# Mutating a minibinder against a CO dehydrogenase flavoprotein domain protein

The starting design is a 72-residue minibinder that meets its target with three strands and a helix. The target is a CO dehydrogenase flavoprotein C-terminal domain-containing protein from a Pelagibacterales bacterium, possibly just one domain of it.

Target: MFETSLKSGEIIEAIEFEIPQKSNYQKLPNPASRYAVVGVYVAKYKRGVNVAVTGAKSCVYNAKDLAGALSKNFSSSAINNVKITSSGMNSDIHASANYRANMVKTFAQKAVDAC

Starting design: GIRILSASLGRQMDGDEPEYIVLLIVVSDIESEEEYHREAERLEEQIREILHNSPLGIPKRSITFIILNLNN

The two are predicted to dock like this:
């Protein structure tokens, strides 16, 4: 992991990327937008697992309970019993908050299986 | 200001979708949702330009950004 700070108006001259051991992004696309209704990015590193969720909330967030479970056992079965609350999730014409919560878990499992 | 804590690059080639790159950028020091969206947009624009202008010539449309605020 590297860190840098940017202030308003600063530009990036270069950026370095870490390549995970395994990664996959699964999404329920929104045909009217480049943003997914729900998208889940799973990335496994030597140090642990990130599970980043887009579309389910107003901002991308780290699904920490999913990441923790997958860090212990990197398999879709490891998250079968992880509970995903709909609290704070978007609800609109594309999908309800409850539907989005269900899709976060489903798409996390899909992403793990496709790794 | 925004702080970049980590950056990682994944390559996505699944299914019938066009091949693309997924970039996970972990950031901090964002205080509101409005600031998040503004700063994420700015970061995406800058990184698309860097990668497009690099010797690899990565097409701007081939990049999916996931900008994760560490505090979310």
């Amino acid at each position: 992991m590297f860190e840098t700070s940017l202030k308003s108006g600063e530009i990036i001259e270069a950026i370095e990327f870490e390549i995970p051991q395994k990664s996959n992004y699964q999404k329920l696309p929104n045909p009217a937008s480049r943003y997914a209704v729900v998208g889940v990015y799973v990335a496994k590193y030597k140090r642990g697992v990130n599970v980043a969720v887009t579309g389910a909330k107003s901002c991308v967030y780290n699904a920490k309970d999913l990441a923790g479970a997958l860090s212990k056992n990197f398999s879709s079965s490891a998250i079968n019993n992880v509970k995903i609350t709909s609290s704070g999730m978007n609800s609109d014409i594309h999908a309800s908050a409850n539907y989005r919560a269900n899709m976060v878990k489903t798409f996390a499992q899909k992403a793990v299986d496709a790794c | 200001g925004i702080r970049i804590l980590s950056a990682s690059l994944g390559r996505q080639m699944d299914g019938d979708e066009p091949e693309y790159i997924v970039l996970l950028i972990v950031v901090s020091d964002i205080e509101s949702e409005e600031e998040y969206h503004r700063e994420a947009e700015r970061l995406e624009e800058q990184i698309r330009e860097i990668l497009h202008n690099s010797p690899l010539g990565i097409p701007k449309r081939s990049i999916t950004f996931i900008i994760l605020n560490l505090n979310n």

The binder's first strand forms backbone hydrogen bonds with target T4, L6 and E18. Its second and third strands rest against target Y25 and Y41, and its helix lies along target I12 and I15.

All structures and binding outcomes here are predictions, with no experimental measurements behind them. Each round mutates the template, the best binder so far, and is judged against it.

## Round 1: R61K

Problem: What does exchanging one positive side chain for another do in a binder loop?

Solution: R61K leaves predicted binding essentially unchanged, and the template stays. Neither residue makes lasting contact with the target.

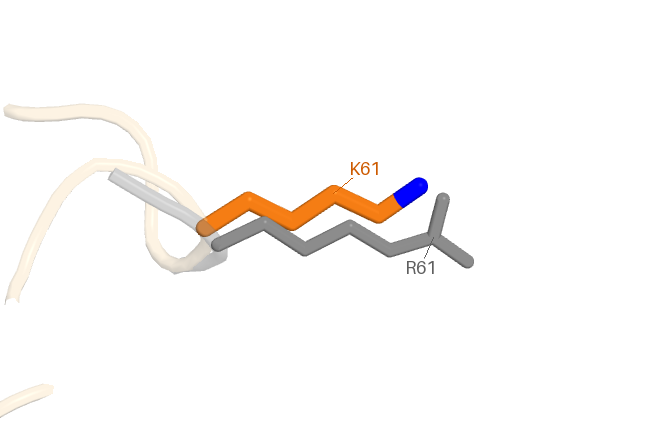
R61K, with the old side chain gray and the new one orange; target residues, blue in these close-ups, are too distant to appear. Here and below, any dashes link polar atoms that lie close in one sampled model; a bond that most other predictions lack is treated as absent in the text.

## Round 2: G1P + L5I

Problem: How does the binder respond to proline at its tip and isoleucine in its first strand?

Solution: Predicted binding is about the same with G1P + L5I, so neither is kept. Binder G1 only grazes target L6, and binder L5 rests on target E3. Their replacements give up these apparently dispensable contacts.

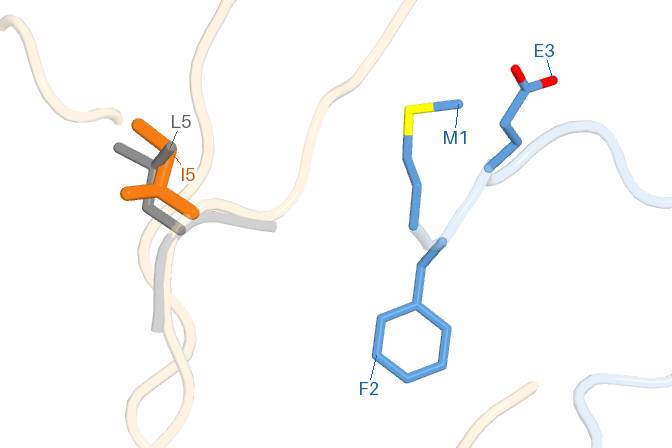
L5I beside target M1, F2 and E3.

## Round 3: V22H + R42Q

Problem: What follows from histidine in the second strand and glutamine in the helix?

Solution: V22H + R42Q makes no real difference to predicted binding, and the template stands. Binder H22 keeps valine's contacts with target Y25 and Y41 and adds S23. Binder Q42 loses arginine's hydrogen bond to the target's E10 backbone. The effects may be small or may cancel.

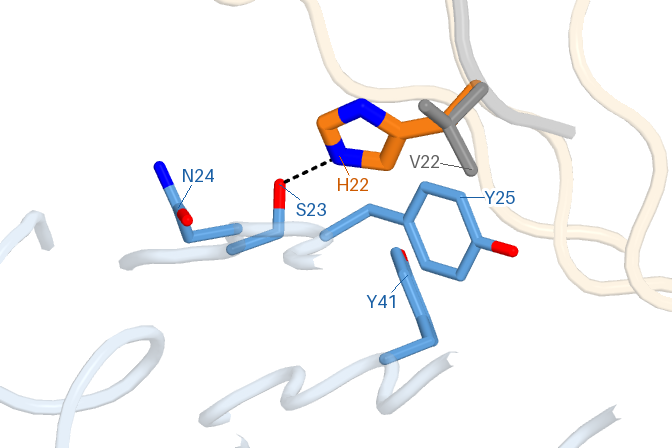
V22H among target S23, N24, Y25 and Y41.

## Round 4: V22Y + I50M

Problem: How do tyrosine in the second strand and methionine in the helix fare together?

Solution: V22Y + I50M reduces predicted binding and is dropped. In the template, binder V22 lies against target Y25 and Y41, and binder I50 against target I12. The variant has no reliable docked position. Tyrosine may be too bulky, but either mutation could be responsible.

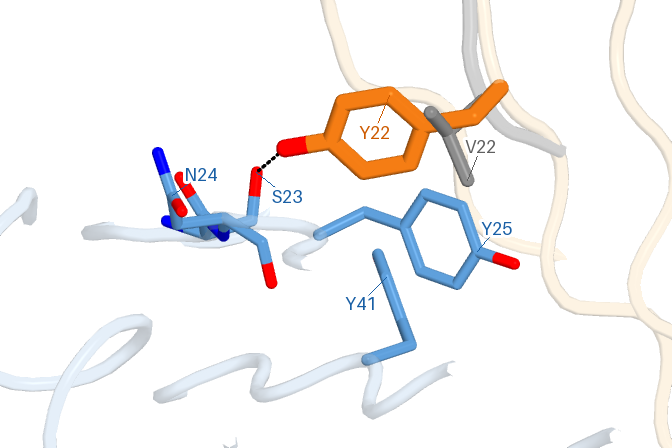
V22Y near target S23, N24, Y25 and Y41.

## Round 5: H37L + L51A

Problem: What happens when both these helix positions change?

Solution: Predicted binding is sharply reduced by H37L + L51A, which is discarded. Leucine cannot reproduce binder H37's hydrogen bond to the target's S58 backbone, and alanine shortens binder L51, which brushes target F17. The complex cannot be modelled with confidence, and the two effects cannot be separated.

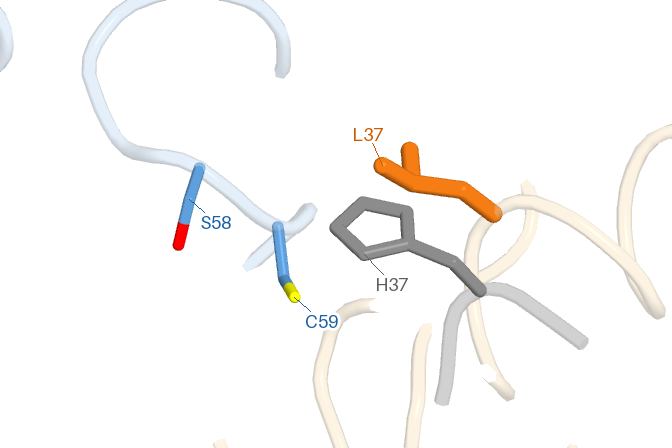
H37L next to target S58 and C59.

## Round 6: R3N

Problem: What does a shorter, neutral side chain do early in the first strand?

Solution: R3N leaves predicted binding practically unchanged and is not adopted. Asparagine touches target S5 as arginine does, suggesting that this contact needs no charge.

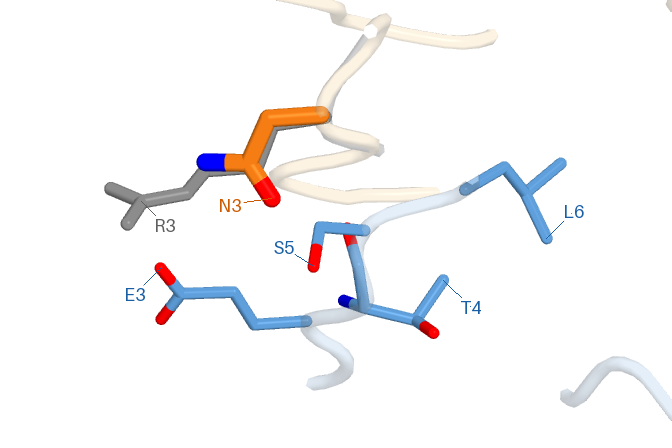
R3N alongside target E3, T4, S5 and L6.

## Round 7: P18E + R61K

Problem: What comes of pairing glutamate in the second strand with the loop lysine?

Solution: P18E + R61K improves predicted binding and becomes the template. Neither position holds a target contact before or after, though binder Q12 now reaches target N24. Since R61K alone was neutral, the gain seems to need P18E, alone or with the lysine. Removing proline may regularize the strand.

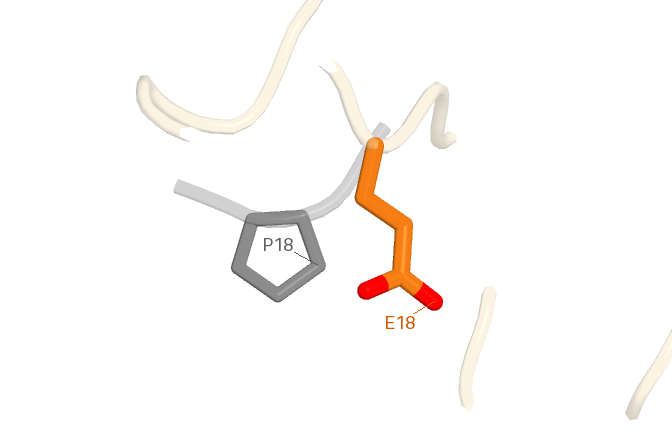
P18E, with no target residue near enough to show.

## Round 8: L24G

Problem: What if this second-strand position has no side chain?

Solution: With L24G, predicted binding is greatly reduced, so leucine stays. Binder L24 nestles against target Y41 and N50, whereas glycine hardly reaches Y41. Binder S8 also loses packing against target E18 and Y45. Glycine probably leaves a gap and loosens the strand.

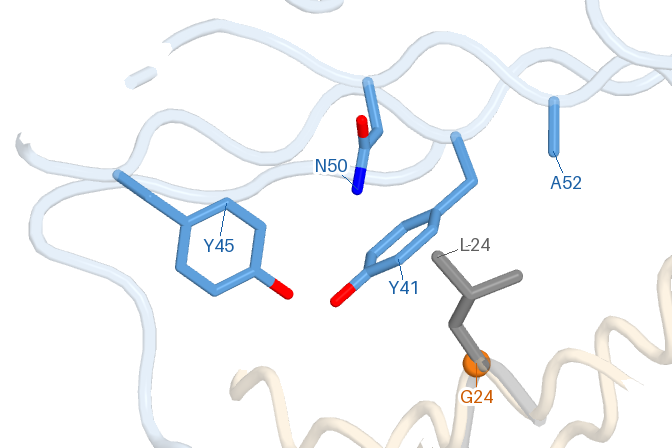
L24G facing target Y41, Y45, N50 and A52.

## Round 9: I47P

Problem: How does proline fare within the helix?

Solution: I47P reduces predicted binding and is set aside. Both residues touch target I15, so lost contact is not the explanation. Proline lacks the backbone NH that a helix uses for hydrogen bonding and may distort it.

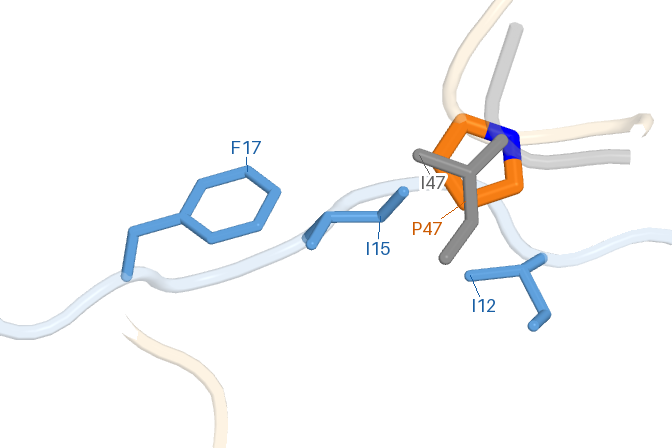
I47P near target I12, I15 and F17.

## Round 10: L68Y

Problem: What does an aromatic ring do in the third strand?

Solution: Predicted binding is much reduced with L68Y, and the template is retained. Tyrosine meets target V60, Y61 and N62 just as leucine does. The contacts do not explain the loss, though the larger, more polar side chain may fit poorly.

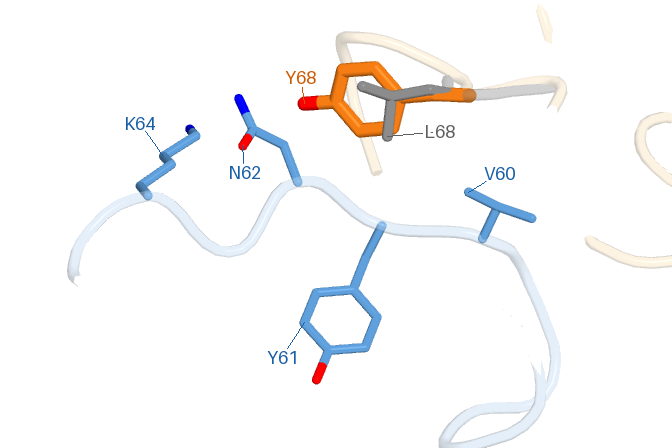
L68Y against target V60, Y61, N62 and K64.

## Round 11: H37A

Problem: What is the effect of trimming the helix histidine to alanine?

Solution: H37A reduces predicted binding, so histidine remains. Alanine loses the hydrogen bond to the target's S58 backbone and makes no replacement contact. That bond probably helps in this arrangement, and its loss may also have contributed in round 5.

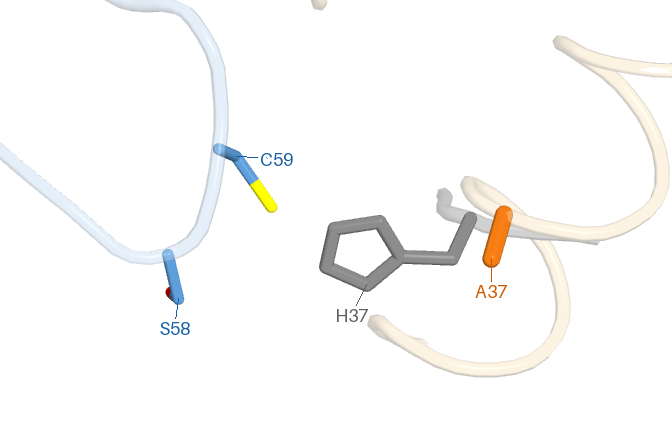
H37A beside target S58 and C59.

## Round 12: I66R

Problem: What follows from a positive charge in the middle of the third strand?

Solution: I66R is dropped, with predicted binding severely reduced. Binder I66 sits against target Y25, Y41 and V60, while the arginine variant finds no dependable placement. A long, charged side chain probably suits this largely hydrophobic patch badly.

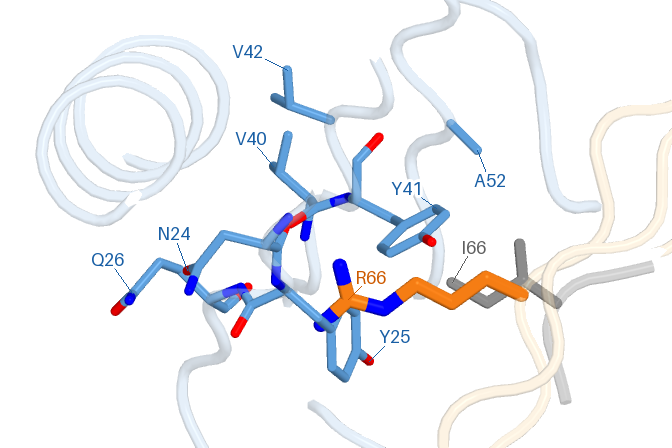
I66R, with the variant laid onto the earlier pose, among target residues including Y25, Y41 and A52.

## Round 13: I66V

Problem: How does valine compare at the same position?

Solution: I66V also greatly reduces predicted binding and is not kept. Valine touches target T54 but loses Y25, Y41 and V60. It is only one carbon smaller, so reach seems to matter as well as hydrophobicity.

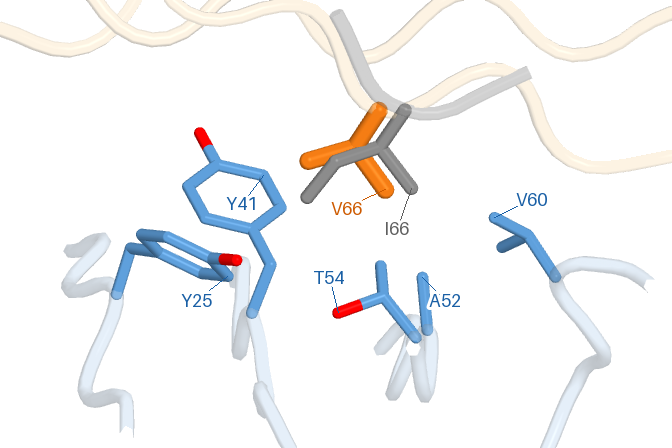
I66V amid target Y25, Y41, A52, T54 and V60.

## Round 14: L56E

Problem: What happens when a loop leucine becomes acidic?

Solution: Predicted binding is improved, and L56E joins the template. Neither side chain engages the target. Elsewhere, binder Y20 now meets target Y25, binder I25 meets target F17, and binder I66 adds target T54. The benefit looks indirect, perhaps because glutamate suits a loop facing water.

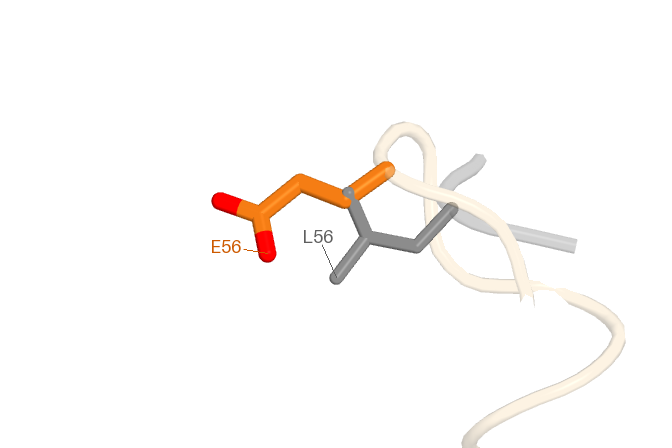
L56E, with no target residue close enough to draw.

## Round 15: I66T

Problem: What does a small polar residue do in the third strand?

Solution: I66T strongly reduces predicted binding, so isoleucine stays. The template's contacts with target Y25, Y41, T54 and V60 give way to an uncertain complex. Threonine is as short as valine and more polar, consistent with a site that needs isoleucine's shape and hydrophobicity.

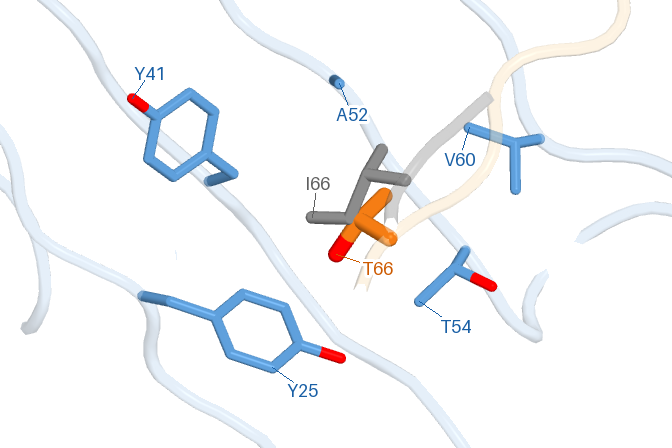
I66T near target Y25, Y41, A52, T54 and V60.

## Round 16: L9P + I47T

Problem: How do proline in the first strand and threonine in the helix combine?

Solution: Predicted binding is heavily reduced by L9P + I47T, and both are discarded. Binder L9 contacts target F17 and I19 and pairs its backbone with target E18. Proline loses all this, only skimming target S23 and Y41, while binder T47 still touches target I15. Broken strand pairing is a plausible cause, but neither mutation is tested alone.

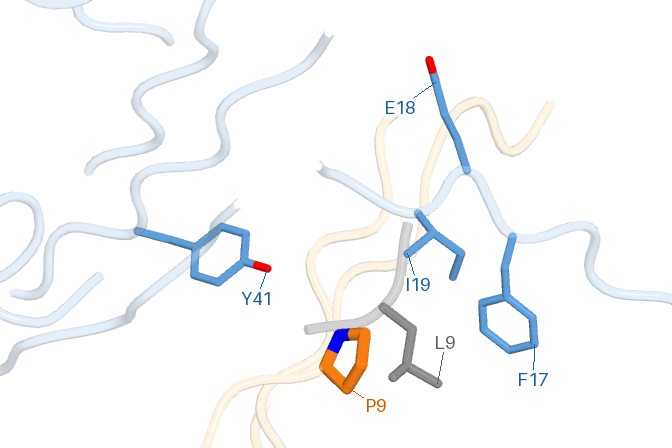
L9P beside target F17, E18, I19 and Y41.

## Round 17: R42M

Problem: What if the helix arginine becomes methionine?

Solution: R42M leaves predicted binding effectively unchanged, and arginine is retained. Hydrogen bonds to the backbone of target K7 and E10 disappear, while binder N72 gains one with target N62. As in round 3, arginine's bonds look expendable.

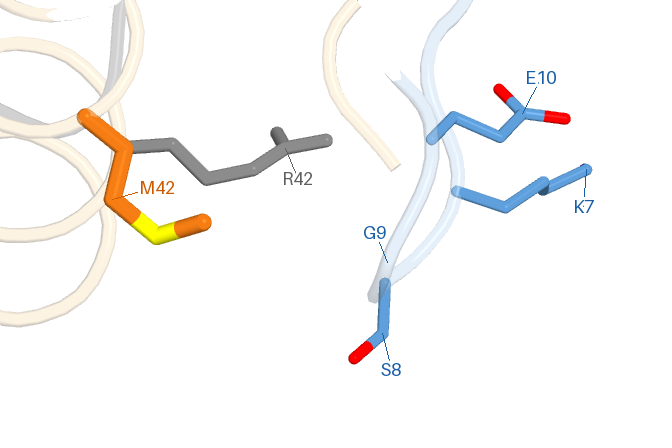
R42M by target K7, S8, G9 and E10.

## Round 18: I25T

Problem: What does threonine do in place of this second-strand isoleucine?

Solution: I25T greatly improves predicted binding and enters the template. Isoleucine touches target F17, whereas threonine has no lasting target contact. Binder V22 now meets F17, and binder I21 settles against target Y25 and Y41, while binder I2 and I4 lose some packing. The strand appears to shift, so the gain probably comes from its neighbours' new fit.

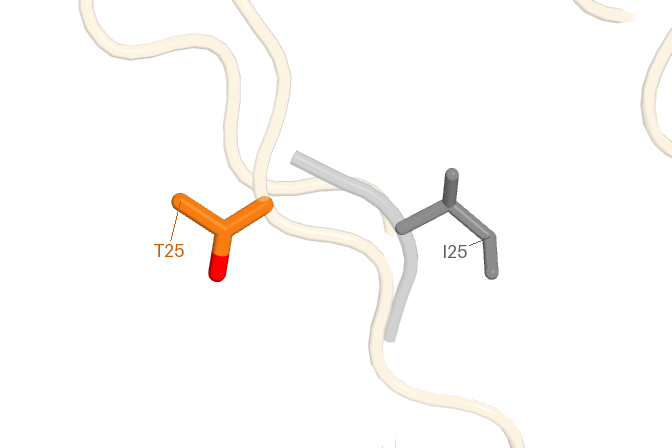
I25T, with the old binder laid onto the new pose and no target residue near enough to show.

## Round 19: I67V

Problem: What is the effect of shortening the neighbour of binder I66?

Solution: Predicted binding is virtually unchanged by I67V, and the template stays. Both side chains only graze target V60, which probably explains the tolerance.

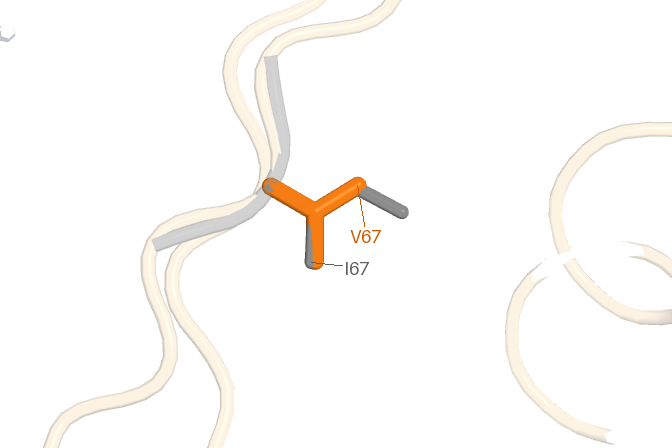
I67V, with no target residue close enough to include.

## The best design

The best design carries P18E + I25T + L56E + R61K. Its interface is modelled with confidence, and its predicted binding is much improved over the start.

Final design: GIRILSASLGRQMDGDEEEYIVLLTVVSDIESEEEYHREAERLEEQIREILHNSPEGIPKKSITFIILNLNN

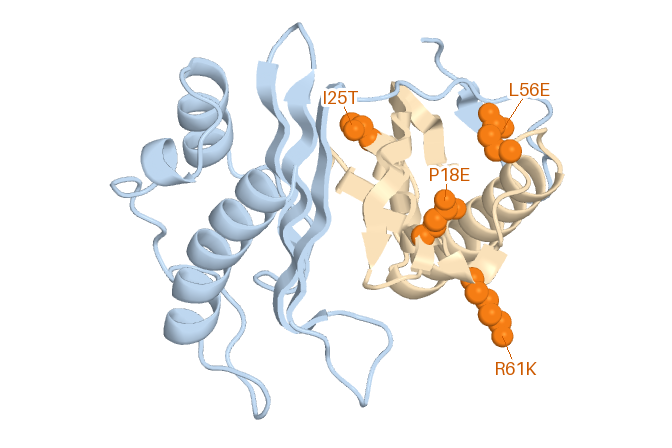
The final complex, with the target pale blue, the binder pale orange and the mutated side chains as orange spheres.

## What this target wants

The predictions favor hydrophobic side chains of the right size on two target patches. Target Y25, Y41 and V60 take binder I66, flanked by I21, L23 and L68. Isoleucine outperforms every alternative tried at 66, and leucine beats tyrosine at 68. Target I12, I15 and F17 take binder L9, V22, L43, I47, I50 and L51, although most of these are not tested individually.

Around these patches, binder A7 and L9 pair backbones with target E18, and polar S8, Q12 and Q46 supply hydrogen bonds. Binder L24 and H37 matter in the earlier arrangement but are not among the final contacts.

Away from direct contact, the predictions favor polar residues at binder positions 25 and 56, and glutamate at 18 alongside K61. They argue against charge or shorter side chains at 66, glycine at 24, and proline in the helix or, probably, the pairing stretch of the first strand.